Reading a helical face with a nanobody: oily grooves, scattered charges

A binder for this site has to solve two problems at once. The target, a C_GCAxxG_C_C family protein from Eubacteriales Family XIII, offers an oily patch built largely from helices, and that patch favors snug, nonpolar side chains. Around it lie both acidic and basic residues, which reward a binder only if it brings the opposite charge to the right place. The binder is a nanobody, whose three variable loops (CDR1, CDR2 and CDR3) do most of the work.

No assay was run: structures and binding effects alike are a model's predictions.

Target sequence: MKEVTEIPEKTDSKEEEIFNNFGKGICCAAQVFGALAPYCGIDPDQARKIASCFGSGMTCGGTCGCVTGALMAIGCKYGNFKPDQMDQRAVLFDKRKEFLQKFVSRFGSCNCPELLMDYDPGNPQDLEVIKSRKLMLKVCAPMVIAAIETGRSILEE

Starting nanobody: EVQLVESGGGLVQPGGSLRLSCTTSTSLFRLFAMGWYRQAPGKQRELVASILFVGTTDYADSMKGRFTISRDNARNTVFLEMNNLTTEDTAVYYCNALDLRKRSPEKNYWGQGTQVTVSS

The predicted pose of the binder on its target:
């Protein structure tokens, strides 16, 4: 076979908007939590600030920012915050479980490098490949949209 | 290794429809960009459609609106729905898997091809 196949290149306008926000310094966690903020009673600017360190697997090969952003929103609405709130914590854990099950069922992992084909955005050489292959647009942006949809659905239960 | 098994080709009349499927043996299916290519007699192999595990798709411009690629990650299967077929769609259709992993060469795997013939 002569031709090398390439990664799919076409995306829709929602994915392009999310990608443009990456270029303006707004990470996936901030975009997810910011979009979910109205559904969990927090100011969107505050949500984006709180989430700002959680993108790119926190640069330590950690959890996808789409997941951490959604879990911040879930915690914002359902989180226990005083001692002995065991009933509230049980509800929180059920919502957390539902989100994680849906996200992992759809994408196969909640780990940032695993979702990026083992390229770690915390590694400078890997980051160059992530950029040159446009994986933020082709992979991360669709996951941001899905995380917002799934998170909103759970917050409106 | 990685084996790709196509099915669903055949003879169809103009205006008709076919559904191609391609199943792979690998548990690494999520990590592949899956695609369909075709090659008509005397022509070069060309992309028809491709899809990532997250659902991002690409279509050749001439296939937009008529062909739909989809994937079932649980069954390691990719599909091509082809509608409103014309004689110009007659070709051998190949399933392709592109391994996107960092620690693997960007290796292409090809199926043996399935013939689609659009003829009255």

Residues are numbered sequentially along each chain. In the starting design, CDR2 covers the oily patch: V54 packs against the target's F107, V139, P142 and M143, and F53 against its F107, L115 and V139. In CDR3, K102 pairs with the target's D126 and E106 with its R133. In CDR1, R30 lies against the target's G108 and hydrogen-bonds to the backbone of its E114.

The first mutant combines L52S and T56V, both in CDR2. It is a far poorer predicted binder than the starting design, which remains the current lead. L52 packs on the target's I7, P8 and K138, while T56 touches P8 and its side chain hydrogen-bonds to the backbone of K138. Serine gives up oily surface and valine cannot form that hydrogen bond, a likely pair of losses. The model finds no placement it trusts for the mutant, so the shares of blame stay unknown.

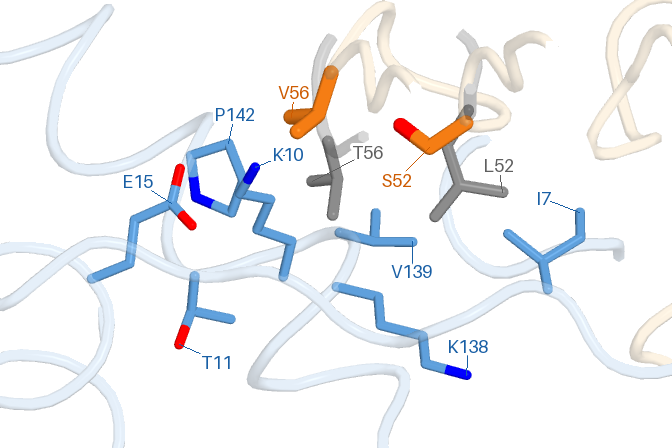
L52S and T56V near the target's I7, K138 and V139, with old side chains in gray, new ones in orange and target residues in blue. Throughout, dashed lines are the polar contacts of just the one model drawn; the description keeps to bonds found in a majority of the models.

The next substitution is V54Y, at the center of CDR2. Predicted binding is far weaker, and the current lead stands. V54 is a small nonpolar residue among the target's F107, V139, P142 and M143. Tyrosine is much larger and brings a polar hydroxyl, so it probably fits poorly there; no reliable pose emerges to show where it goes.

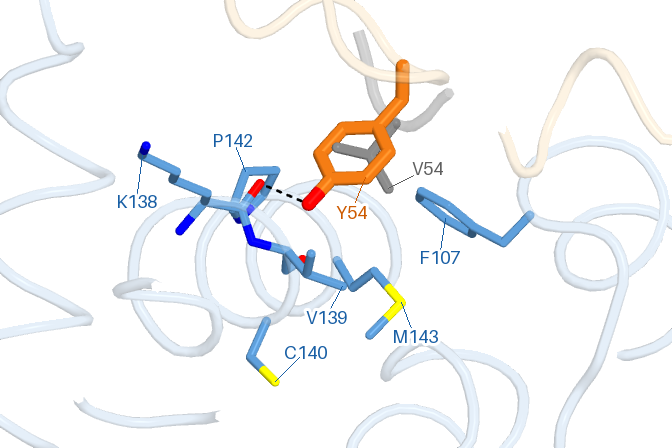
V54Y beside the target's F107, V139, P142 and M143.

L100G changes CDR3. This mutant scores below the current lead, a plain loss, and is not kept. L100 packs on the target's I7 and M117, and its backbone hydrogen-bonds to R133. Glycine keeps the backbone bond but has no side chain to cover I7 and M117, which probably explains the drop. S50 also loses its contact with P8.

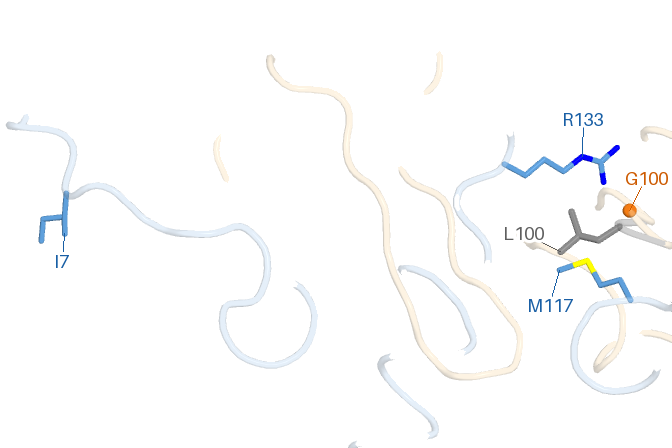
L100G near the target's I7, M117 and R133.

Two CDR3 substitutions come together next, K102F and N108Q. The result is a far poorer predicted binder, so K102 and N108 stay. K102 forms a salt bridge with the target's D126, packs on D118, Y119 and D126, and shares a backbone-to-backbone hydrogen bond with M117. Phenylalanine has no charge to offer D126, a likely reason for the fall. N108 has only marginal contact with V4 and T5, but its part is not separately tested.

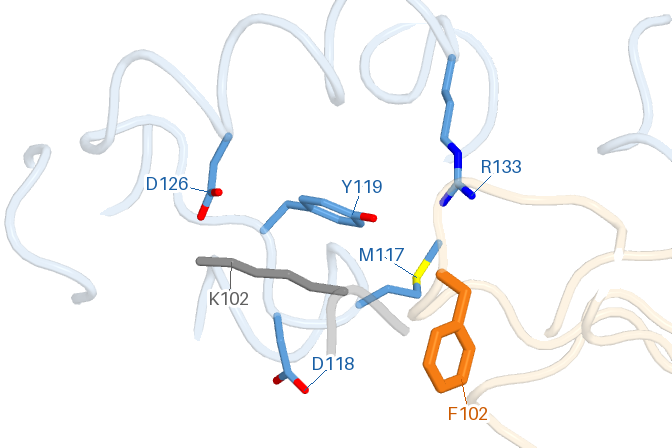
K102F laid onto the earlier design's pose, near the target's M117, D118, Y119, D126 and R133.

T56I returns to CDR2, this time alone. Predicted binding is again far weaker, and T56 remains in the lead. Isoleucine is nonpolar, so it cannot replace threonine's side-chain hydrogen bond to the backbone of the target's K138. That loss is a plausible cause, although the mutant has no dependable pose to confirm it.

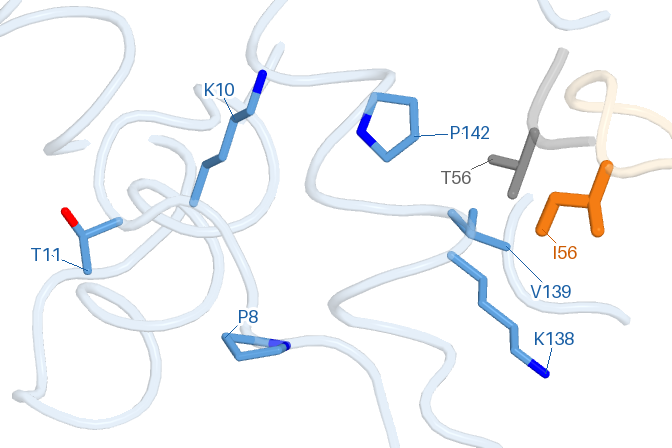
T56I near the target's P8, K138, V139 and P142.

R30F in CDR1 is paired with L100D in CDR3. The mutant scores about level with the current lead and is not carried forward. F30 packs on the target's F107 and G108 but gives up the arginine's hydrogen bond to E114, while D100 gains a salt bridge with R133 in place of leucine's packing. The binder also shifts: N73 now hydrogen-bonds to the backbone of R106 and R101 packs on M117, but S50 loses P8 and L52 loses both I7 and P8. Gains and losses may roughly cancel.

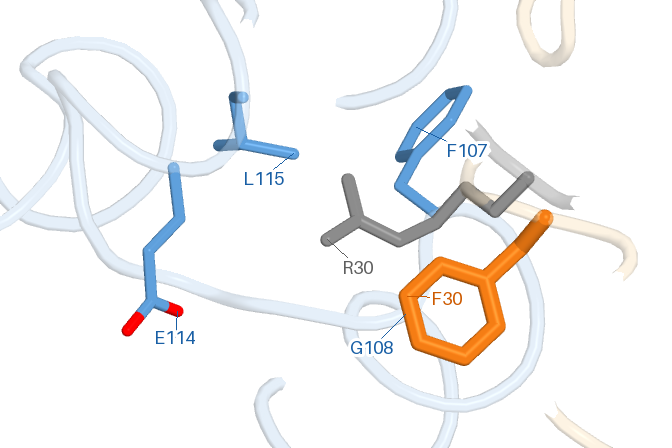
R30F near the target's F107, G108, E114 and L115.

S50V and V54F both alter CDR2. Together they make a far poorer predicted binder, leaving the lead unchanged. S50 touches the target's P8, and V54 sits against F107, V139, P142 and M143. Phenylalanine is nonpolar like valine but considerably larger, so size may be the problem at position 54. The pairing with S50V leaves that unproven.

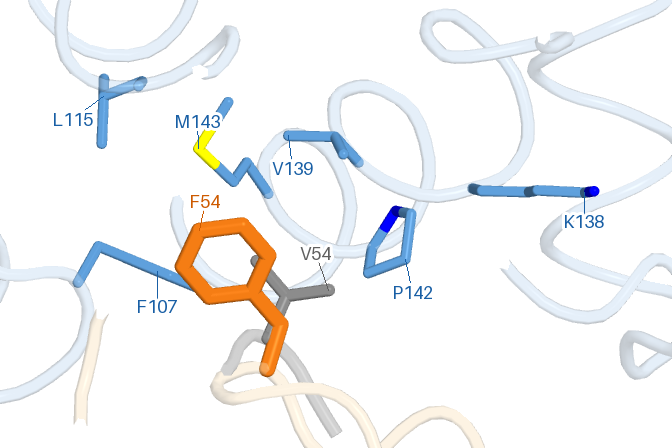
V54F near the target's F107, L115, V139, P142 and M143.

V54I is a gentler change at the same position, made alongside Y59V. Even so, predicted binding is far weaker and neither substitution is kept. Isoleucine is only slightly larger than valine, which hints at little spare room around V54. Y59 has just a marginal contact with the target's K10, yet its replacement could also contribute.

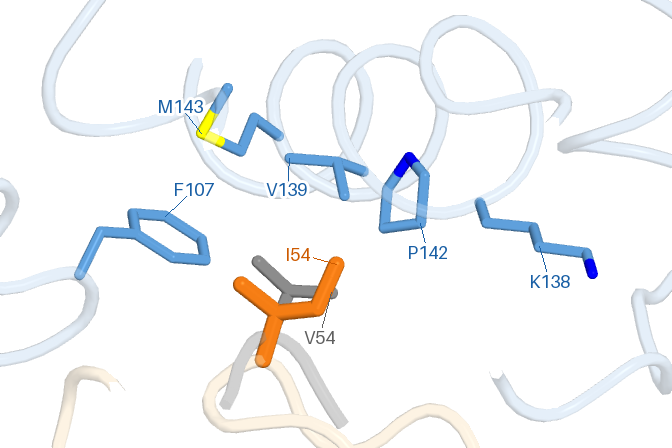
V54I near the target's F107, K138, V139, P142 and M143.

E106I removes a charge from CDR3. The mutant is about as good a predicted binder as the lead, which keeps E106. The glutamate's salt bridge with the target's R133 disappears, while isoleucine packs on T5 instead. The new nonpolar contact may offset the lost charge pair.

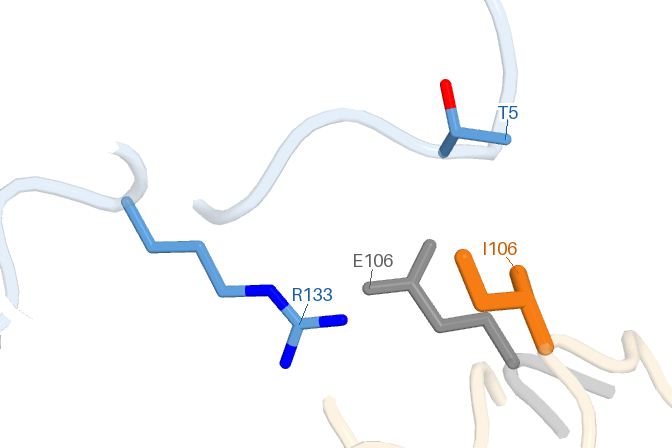
E106I near the target's T5 and R133.

T56G and T57Q change neighboring CDR2 residues. Predicted binding is far weaker, and both threonines stay. Glycine has no side chain with which to keep T56's hydrogen bond to K138 or its contact with P8, a likely handicap. T57 only grazes P8 and K10 in the lead, but the effect of T57Q cannot be separated.

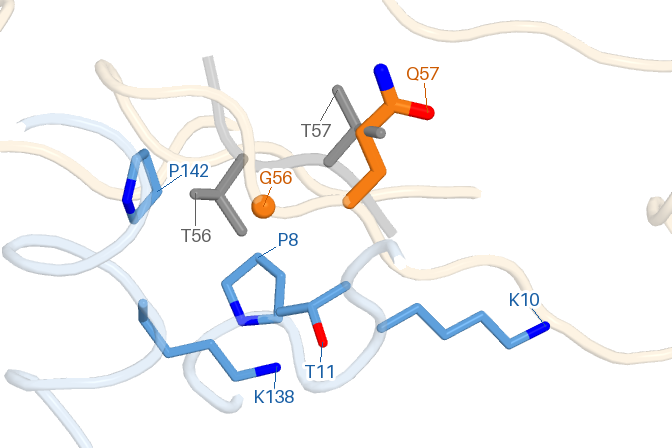
T56G and T57Q near the target's P8, K10, K138 and P142.

T57G in CDR2 now joins R101K in CDR3. This mutant falls far below the lead, so neither substitution enters it. Lysine keeps arginine's positive charge, so loss of charge cannot be the explanation at position 101. R101 makes only light contact with the target's M117 and Y119, and T57 with P8 and K10; these contacts do not account for so large a drop.

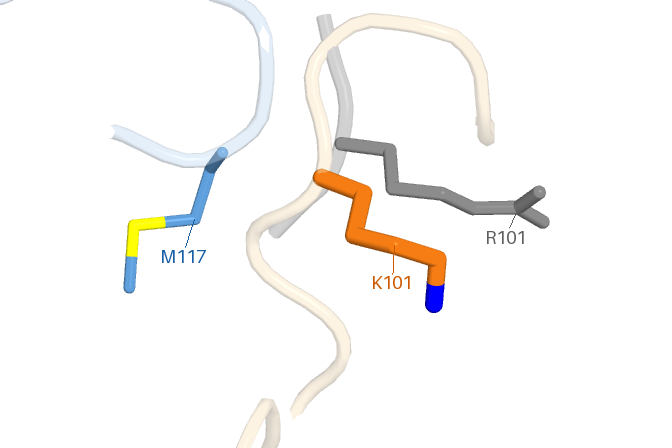
R101K near the target's M117.

R101M tests the CDR3 position by itself. It too is a far poorer predicted binder, and R101 is retained. Methionine is nonpolar and uncharged, but the arginine's slight contacts with M117 and Y119 again give no clear reason for the size of the loss. The model appears to need arginine here more than its contacts reveal.

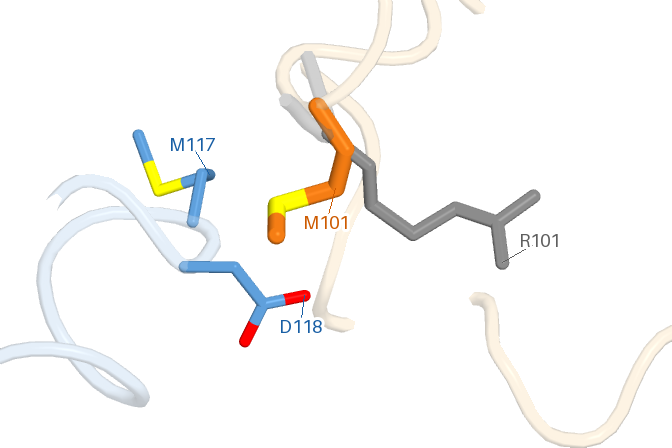
R101M laid onto the earlier design's pose, near the target's M117 and D118.

T57A in CDR2 is combined with L100D in CDR3. This mutant is a better predicted binder, and both substitutions carry forward as the new lead. D100 replaces leucine's packing on I7 and M117 with a salt bridge to the target's R133, a sensible match of opposite charges. The pose shifts as well: D58 pairs with K138 and R101 packs on M117, while S50 loses P8 and L52 loses I7 and P8. A57 has no steady contact, and no mutant separates its effect from that of D100.

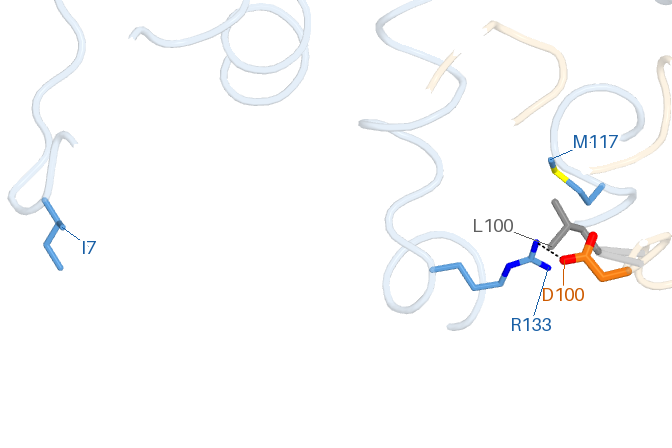
L100D near the target's I7, M117 and R133.

From this lead, D100Y and R103S both alter CDR3. The mutant scores below it, a plain loss, so D100 and R103 stay. Y100 packs on the target's M117 and keeps a backbone hydrogen bond to R133, but tyrosine cannot supply aspartate's negative charge. That may matter even though E106 now forms a salt bridge with R133. S103 gains a hydrogen bond to D118, so any cost seems to lie elsewhere, though the pair is not untangled.

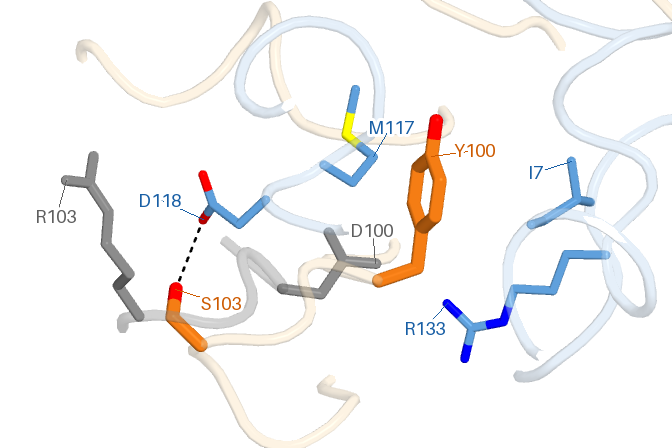
D100Y and R103S near the target's I7, M117, D118 and R133.

R30F is tried again, now alone in the new lead. Predicted binding is about unchanged, and R30 remains. R30 has no steady target contact in this pose, whereas F30 packs on S105, F107 and G108. N73 gains a hydrogen bond to the backbone of R106 and R101 packs on D118, but L52 loses K138. More contact does not translate into a higher score here.

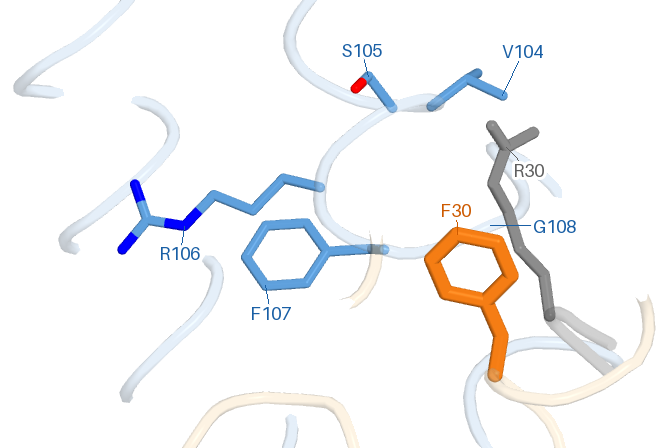
R30F near the target's V104, S105, R106, F107 and G108.

S104E adds a negative charge to CDR3. The mutant scores about the same as the lead, so S104 is kept. Neither serine nor glutamate makes steady contact with the target, which fits the lack of effect.

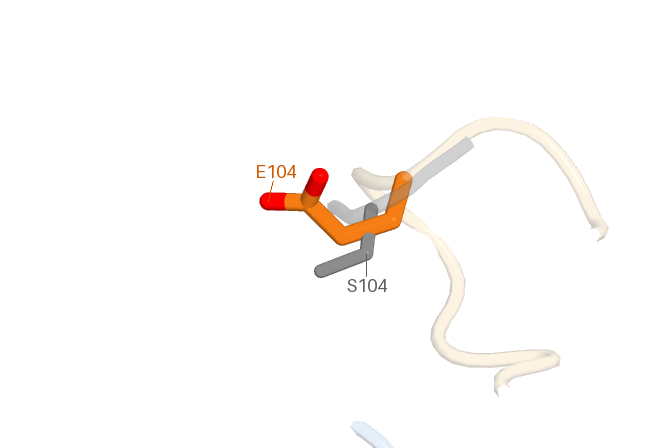
S104E, with no target residue close enough to be drawn.

R30S puts a small polar residue in CDR1. It is a better predicted binder and becomes the new lead, adding S30 to A57 and D100. Position 30 touches nothing steadily before or after, but the pose shifts and the neighboring F29 now packs on the target's R106, F107 and G108. The smaller side chain may make room for this. It comes at a price: F53 loses F107, V54 loses M143, and T56 loses its hydrogen bond to K138.

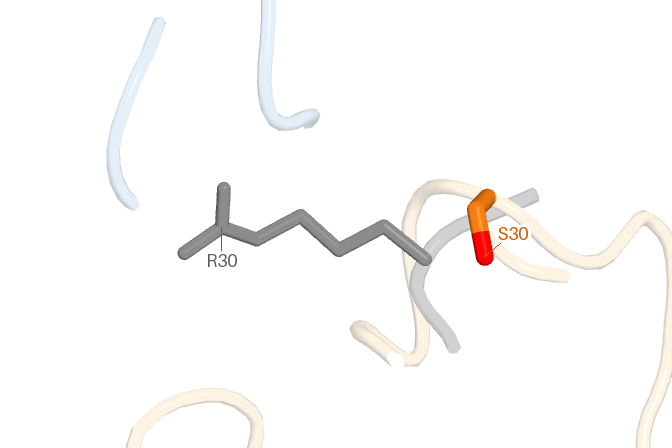
R30S with the old binder laid onto the new pose, and no target residue close enough to be drawn.

The best design overall is therefore the start plus R30S, T57A and L100D, with far stronger predicted binding than the starting nanobody.

Final nanobody: EVQLVESGGGLVQPGGSLRLSCTTSTSLFSLFAMGWYRQAPGKQRELVASILFVGTADYADSMKGRFTISRDNARNTVFLEMNNLTTEDTAVYYCNALDDRKRSPEKNYWGQGTQVTVSS

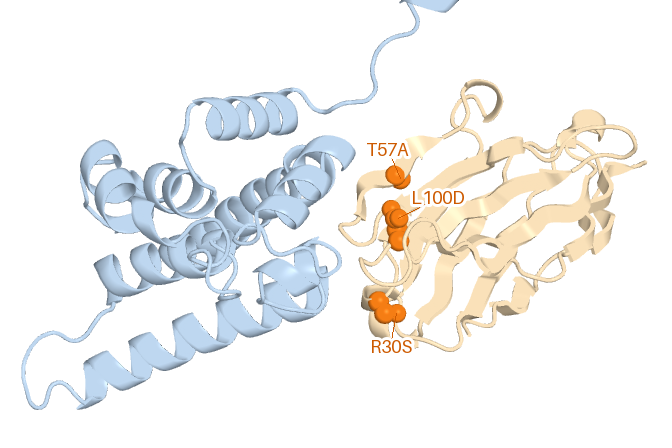
The whole final complex, with the target in pale blue, the binder in pale orange and the changed side chains as orange spheres.

What does this target want from a binder? At its oily patch, the predictions favor a compact nonpolar residue at position 54: valine outperforms tyrosine directly, and the mutants carrying phenylalanine or isoleucine also fail, though each had a partner substitution. Beside it, F53 covers L115, M117 and V139. In CDR1, F29 reaches R106, F107 and G108, and F32 reaches M117 and L135. Serine is favored at position 30, where phenylalanine brings contacts but no gain.

CDR3 calls for matched charges. K102 faces D126, and the one mutant lacking it falls sharply, with N108Q as a possible accomplice. D100 pairs with R133 in the best design; glycine and tyrosine do worse in their respective tests, but aspartate's own benefit is never isolated. R101 should stay arginine: in the final pose it pairs with D118, packs on M117 and hydrogen-bonds to the backbone of E114. Methionine fails there alone, and lysine fails alongside T57G.

Threonine is the safest choice at position 56, since valine, isoleucine and glycine all accompany large losses. Its hydrogen bond cannot be the whole story, because the best design does without it. Positions 104 and 106 look more tolerant, each on the evidence of a single substitution. Above all, the predictions warn against enlarging V54, removing the positive charge at K102, or counting new contacts as proof of a better binder.